Design review of a minibinder against a Bacillota nitroreductase domain-containing protein

The target was a nitroreductase domain-containing protein from Bacillota.

Target sequence: MKEELAHAAGEQMWIAEAPVVIACCADISWDLLGLPEDDFGLIVNKLRFSEEFIEYLNKYPNRKSVKTLLANPTPLIPAEHMYLVAVSHGLSACFIGFLDVEKANRILRLPENMVCLFLLPVGYPKDDTAPKEKKSAKEITFCETWKG

Starting binder: SIKVKNDNDDDDDDAPVKVVVFNDNGDVVIIITSKGGFDFDYVPTLNIEKDDDGDITITIKVVKV

Computed backbone of the complex, before any changes:
């Protein structure tokens, strides 16, 4: 499974070397289309993006794409908390957003109301995780490690 | 070796963040942010333990902050 996820992440095969990979997913069993006018989620989205744009999105026929886009930021905050805990215990972790979402959903066998938006590999720190020692495809992956 | 455990003992379908599924090898974990989810009072955390044989256990738990 980790190898398949690494293929879905633009062939970043180092992901498969991590002892654990956390798939950061969102529940998209909701839609703004057809909500009552006093729905809080509808009110917030109309404020943030305008009524005109939300009306445009509600006319867009591919509802899964719209819901996925609107849910895109939601797994990041939970993932950030896990990232910070891992680093605080001397482990390495990295956010992976360069991901073919449709492939990841199939690999993970997610039901239609769930989407995998990010991966968070967690593992041992390599050679002090010094980025200048490794000038490879790994340099195109943005990992946040604290190095003194 | 590394083992991953889920320390969420309830089936609360209303929880804002769910730690749901381990694959057969226990090396891929699925975490689901609930519906529309900007409720950040609940966070996943990791408890990391190493035993005498050098085996690491990562326990994933959702806690309220």
């Amino acid at each position: 499974m980790k190898e398949e996820l690494a293929h879905a992440a633009g062939e970043q095969m180092w992901i498969a070397e991590a002892p654990v990979v956390i798939a950061c997913c969102a529940d998209i069993s909701w839609d703004l289309l057809g909500l009552p006018e006093d729905d809080f989620g509808l009110i917030v989205n109309k404020l943030r993006f305008s009524e005109e744009f939300i009306e445009y999105l509600n006319k867009y026929p591919n509802r899964k794409s719209v819901k996925t886009l609107l849910a895109n930021p939601t797994p990041l905050i939970p993932a950030e908390h896990m990232y910070l805990v891992a680093v605080s215990h001397g482990l390495s972790a990295c956010f992976i957003g360069f991901l073919d979402v449709e492939k990841a959903n199939r690999i993970l066998r997610l039901p239609e109301n769930m989407v995998c938006l990010f991966l968070l590999p967690v593992g041992y720190p390599k050679d002090d995780t010094a980025p200048k020692e490794k000038k490879s495809a790994k340099e195109i992956t943005f990992c946040e490690t604290w190095k003194g | 070796s590394i083992k991953v455990k889920n320390d969420n003992d309830d089936d609360d379908d209303d929880a804002p963040v769910k730690v749901v599924v381990f694959n057969d090898n226990g090396d891929v974990v699925i975490i689901i942010t609930s519906k529309g989810g900007f409720d950040f009072d609940y966070v996943p955390t990791l408890n990391i333990e190493k035993d005498d044989d050098g085996d690491i256990t990562i326990t994933i738990k959702v806690v309220k902050v």

All structures and changes in binding were computer predictions, and none was measured in the lab.

The first candidate combined F22K and F40W. Binder F22 had no steady contact, while binder F40, in a loop, touched target I77. The predicted gain was large, and this became the incumbent. K22 reached target M1 and hydrogen-bonded to the L108 backbone. W40 covered target I77 and P78 and bonded to the T74 backbone, which a phenylalanine ring cannot do. Either substitution could have helped. The binder's third strand also shifted by one residue along the target strand it paired with.

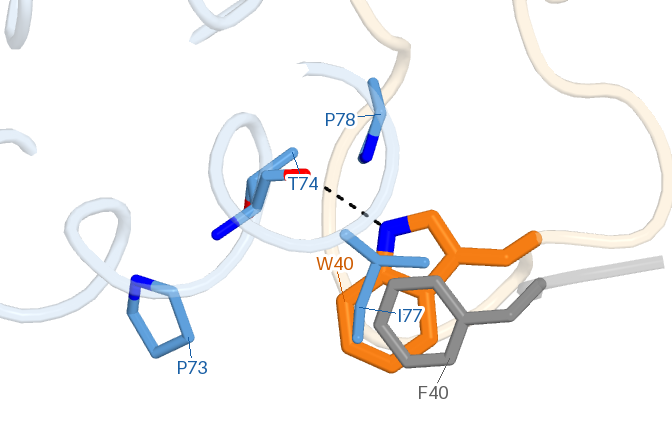
F40W beside target T74, I77 and P78, with the old side chain gray, the new one orange and target residues blue. The close-ups each come from a single predicted structure, whose polar contacts are dashed; the text follows the consensus of the predictions, so the two can differ.

Next came I31F, W40Y, K50R and I58K. Binder I31 lay against target L108 and L110, W40 held its new contacts, and the other two only grazed the target. Predicted binding fell sharply, and no reliable complex emerged. Crowding at position 31 or loss of the tryptophan may have contributed.

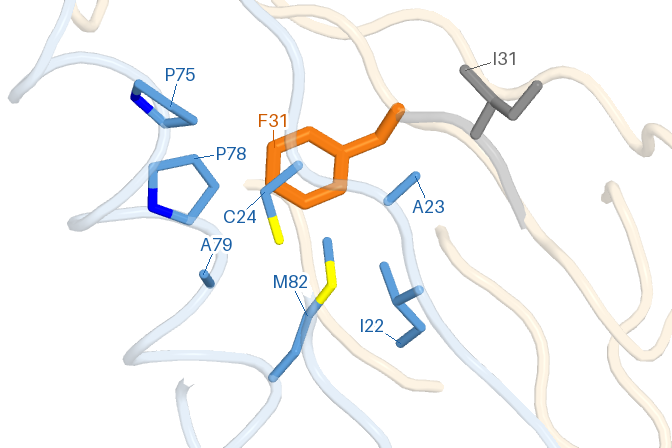
I31F with target I22, A23, P78 and M82.

The third candidate paired V28A with I48L. Binder V28 touched target V20, and I48 touched target V85, H89 and L91. It was predicted to bind far worse. A28 exchanged the V20 contact for a backbone bond to target P19, while L48 lost target V85, suggesting that leucine's different branching fitted that patch poorly.

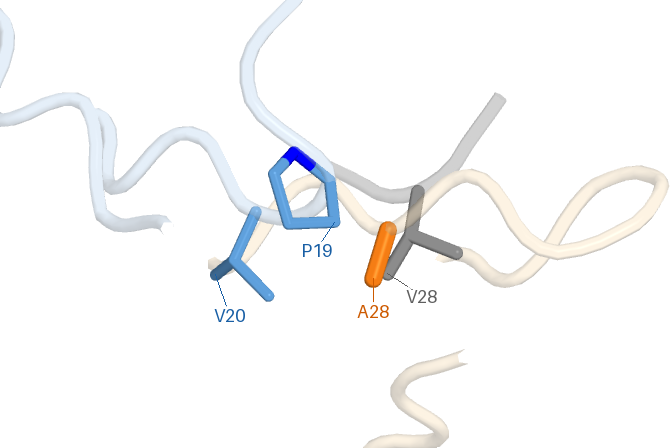
V28A beside target P19 and V20.

I48L returned with K18E, K35V and F38N. Binder F38 rested on target R48 and P73, while both lysines made only glancing contact. A large predicted loss followed. The binder could not be placed confidently, perhaps because a small polar amide could not replace the aromatic ring's packing, though I48L was also suspect.

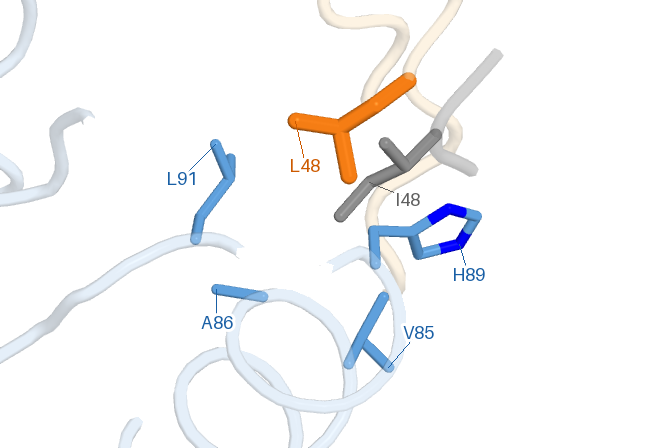
I48L among target V85, A86, H89 and L91.

I32L and S34A altered the pairing strand, where binder I32 touched target I22 and M82, and S34 touched target T74. Predicted binding was essentially unchanged, so the incumbent stayed. L32 left target I22 for P78 and A79, keeping M82. Both positions retained their backbone bonds, which probably explained the tolerance.

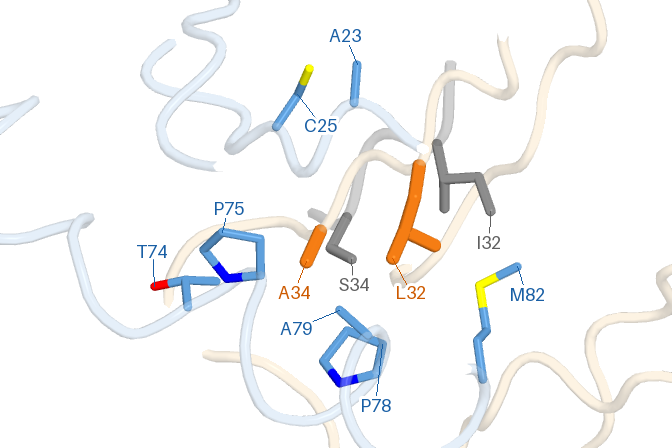
I32L and S34A near target T74, P78, A79 and M82.

The sixth candidate carried K22R, I30K, K35P and L46M. Binder K22 met target M1 and L108, I30 met target V20 and I22, and L46 met target M82 and V85. Predicted binding was greatly reduced, with no dependable arrangement of the chains. A charge against hydrophobic residues at position 30 was one plausible cause.

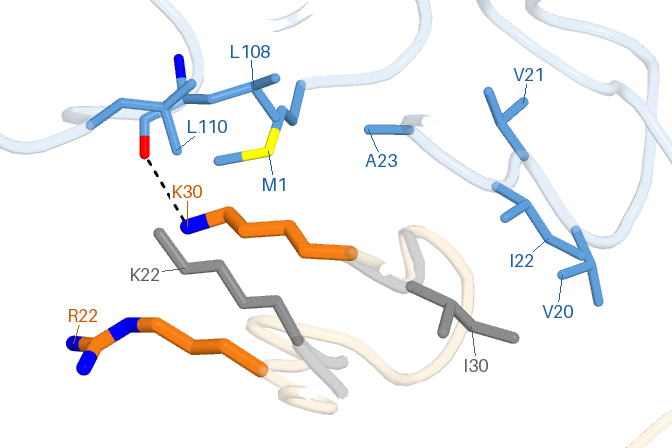
I30K and K22R with target M1, V20, I22 and L108.

The seventh brought together I2M, V17I, V28A and N47V. Binder I2 touched target P19 and Y124, V28 touched target V20, and the others had no steady partner. Predicted binding improved, and all four were carried forward. M2 added target V20 and a bond from its own backbone to Y124, while A28 again bonded to target P19. The flexible methionine may have replaced the packing that alanine gave up. V28A's presence here also cast more suspicion on I48L.

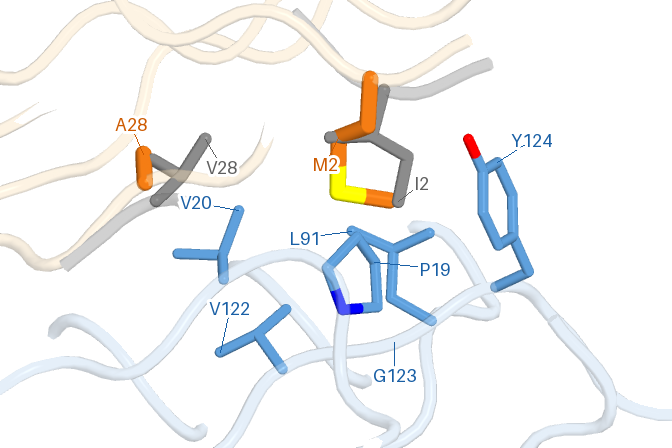
I2M and V28A near target P19, V20 and Y124.

I31M, K35R, I58L and V65I followed. Of these binder positions, only I31 was firmly engaged, on target L108 and L110. The result was a large predicted loss. M31 kept both partners and R35 reached target D27, but binder A28 lost its bond to target P19, and T33 left target C25. The pairing strand may have sat less well.

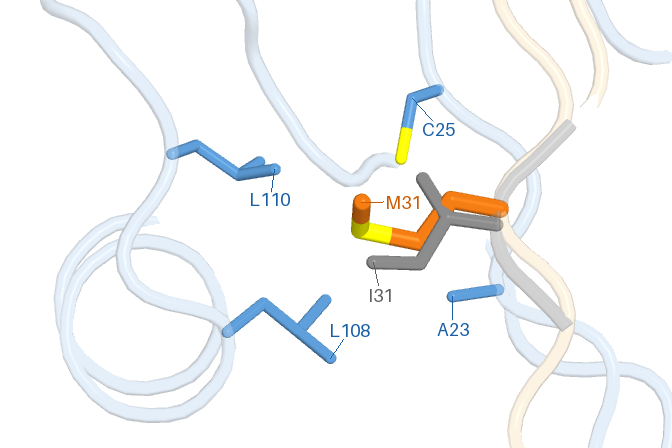
I31M beside target A23, C25, L108 and L110.

The ninth candidate joined I32L, at the contact with target I22 and M82, to K50L, at a position without steady contact. It was predicted to bind much worse. L32 again traded target I22 for P78, and binder W40 lost its bond to target T74. Since I32L had been tolerated earlier, the contacts did not settle the cause.

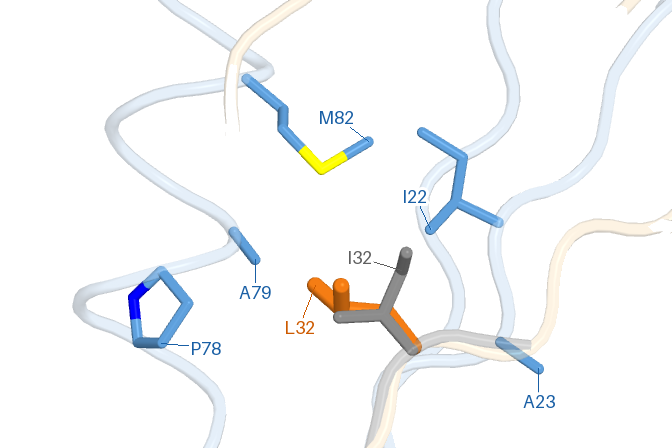
I32L with target I22, P78 and M82.

M2Y, I30F, I32N and F38M replaced binder residues that touched, respectively, target Y124, V20, M82 and R48, among others. Predicted binding dropped steeply, leaving no trustworthy model of the complex. Polar asparagine probably suited the hydrophobic surface poorly, although the two new rings might also have crowded it.

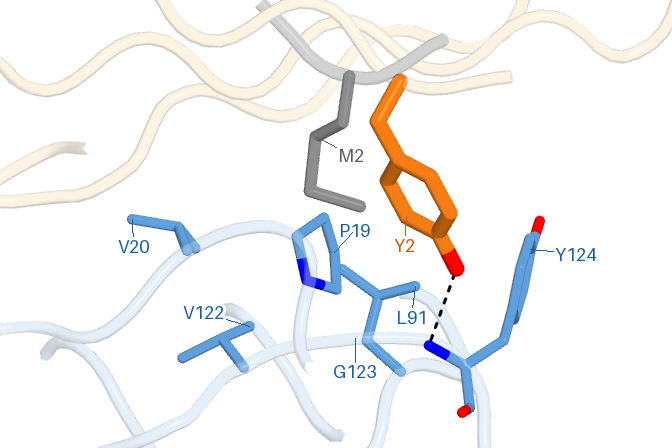
M2Y near target P19, V20 and Y124.

In the eleventh candidate, P44S and I58K changed a proline lying on target P78 and M82 and an isoleucine that skimmed target L91. The predicted loss was large, and the binder's placement was uncertain. Both substitutions put polar groups in place of hydrophobic ones, possibly disturbing the binder's fold as well as its interface.

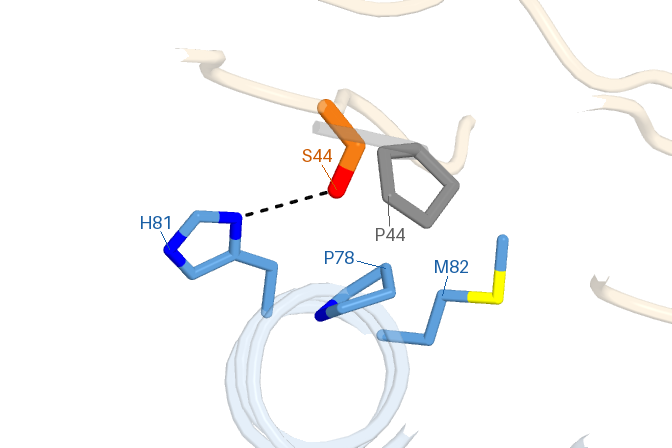
P44S beside target P78, H81 and M82.

I30V and S34A trimmed two binder side chains, the first touching target V20 and I22, the second target T74. Predicted binding stayed about level, and neither was kept. V30 gave up target V20 but held I22, and the backbone pairing survived, suggesting that it mattered more than the removed atoms.

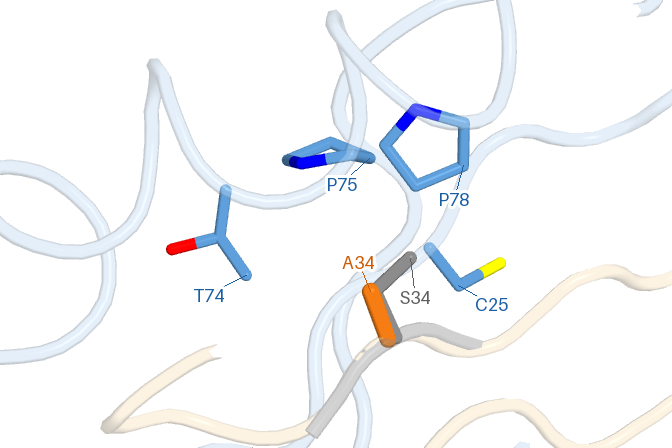
S34A with target C25, T74, P75 and P78.

Then came I30F, I31V, T33V and W40V. Binder T33 touched target C25, A26, D27 and M114, while the other three held the contacts described above. This candidate was predicted to bind far worse. F30 kept its partners, but V31 lost target L108 and L110, V33 kept only target D27 and M114, and V40 made no steady contact. Valine was probably too short at positions 31 and 40.

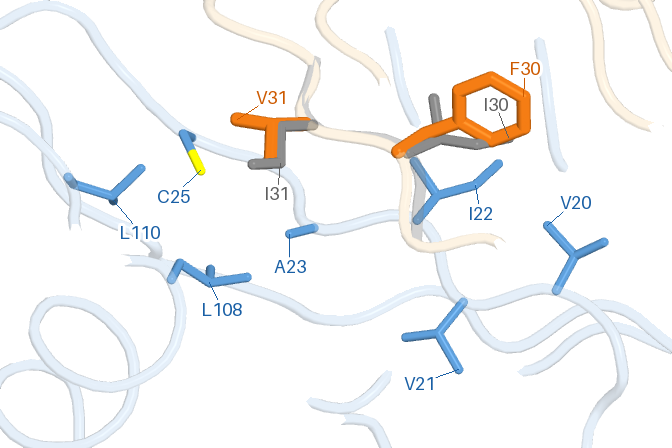
I30F and I31V near target V20, I22, C25, L108 and L110.

The fourteenth candidate comprised D27N, S34T, K35L and P44K. Binder D27 formed a salt bridge with target K2, S34 and K35 lay by target T74, and P44 touched target P78 and M82. Predicted binding was strongly reduced. T34 added hydrogen bonds, but neutral N27 could not keep the salt bridge, K44 lost target M82, and binder W40 lost its bond to target T74. Those losses apparently outweighed the additions.

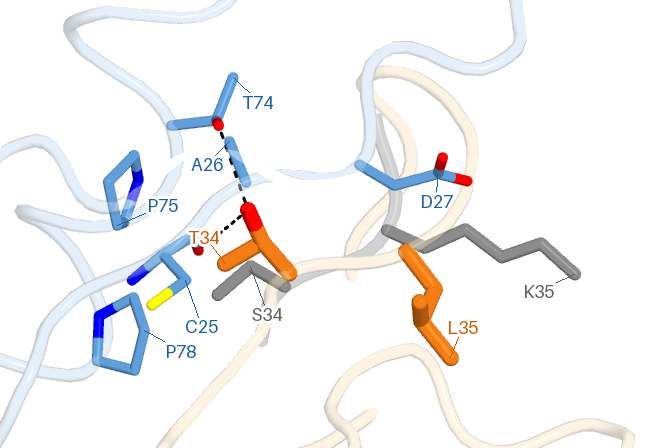
S34T and K35L beside target C25, D27 and T74.

I30V, at the contact with target V20 and I22, reappeared with D39V, at a loop position lacking a steady partner. There was a predicted gain, making this the incumbent. V30 behaved as before, V39 met target F40, and binder W40 added packing against target T74. Because I30V had earlier been part of a neutral pair, the new hydrophobic contact was the likelier cause, though it was never tested alone.

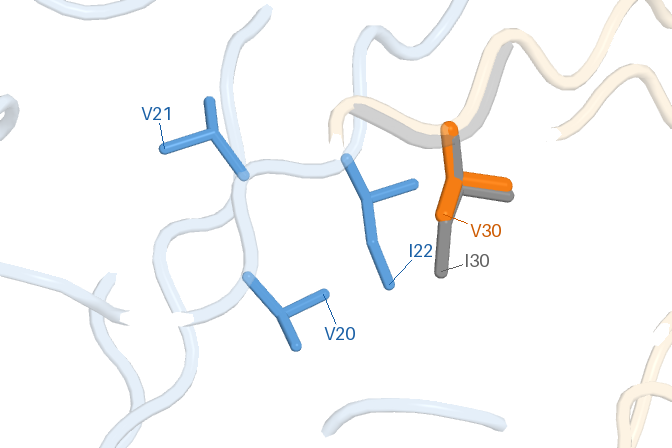
I30V with target V20, V21 and I22.

M2V and P44V altered binder M2, which now spanned target P19, V20, G123 and Y124, and P44, on target P78 and M82. A large predicted loss resulted. V2 lost target V20, G123 and the bond to Y124. V44 kept its partners, but binder F38 left target V44 and R48. Shorter reach at position 2 or loss of proline's rigidity could have been responsible.

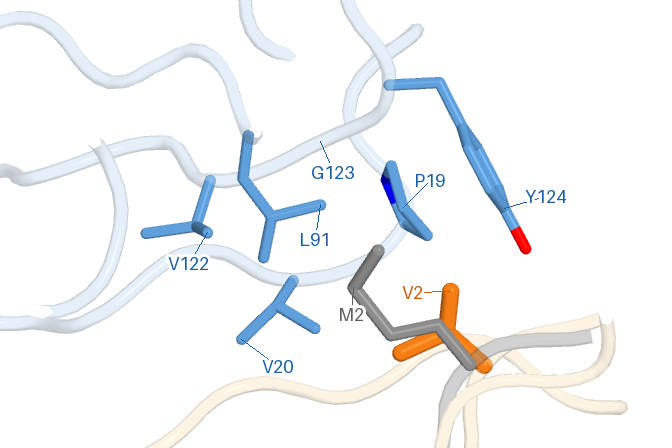
M2V beside target P19, V20, G123 and Y124.

The best design was the fifteenth candidate, carrying I2M, V17I, F22K, V28A, I30V, D39V, F40W and N47V. It was predicted to bind far better than the start, with a confidently modelled interface.

Final binder: SMKVKNDNDDDDDDAPIKVVVKNDNGDAVVIITSKGGFVWDYVPTLVIEKDDDGDITITIKVVKV

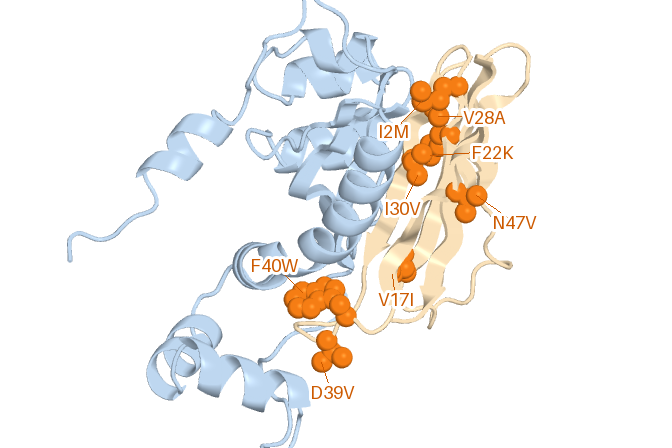
The final complex, with the target pale blue, the binder pale orange and side chains that differ from the start as orange spheres.

Overall, the predictions favored a binder strand whose positions 28, 30, 32 and 34 paired through the backbone with the target from P19 to D27. Small or aliphatic side chains suited these positions, with isoleucine at 31 reaching target L108 and L110. At one end, the favored residues were methionine at 2 against target V20 and Y124, lysine at 22 for the target L108 backbone, and aspartate at 27 opposite target K2. At the other, they formed a hydrophobic loop of F38, V39 and W40, followed by P44, L46 and I48 along the target helix from P78 to H89.

Substitutions always came in groups, so individual preferences remained inferences. With that limit, the predictions argued against polar residues at binder positions 30, 32, 38 and 58, shortening positions 2, 31 or 40 to valine, placing leucine at 48, and replacing the proline at 44.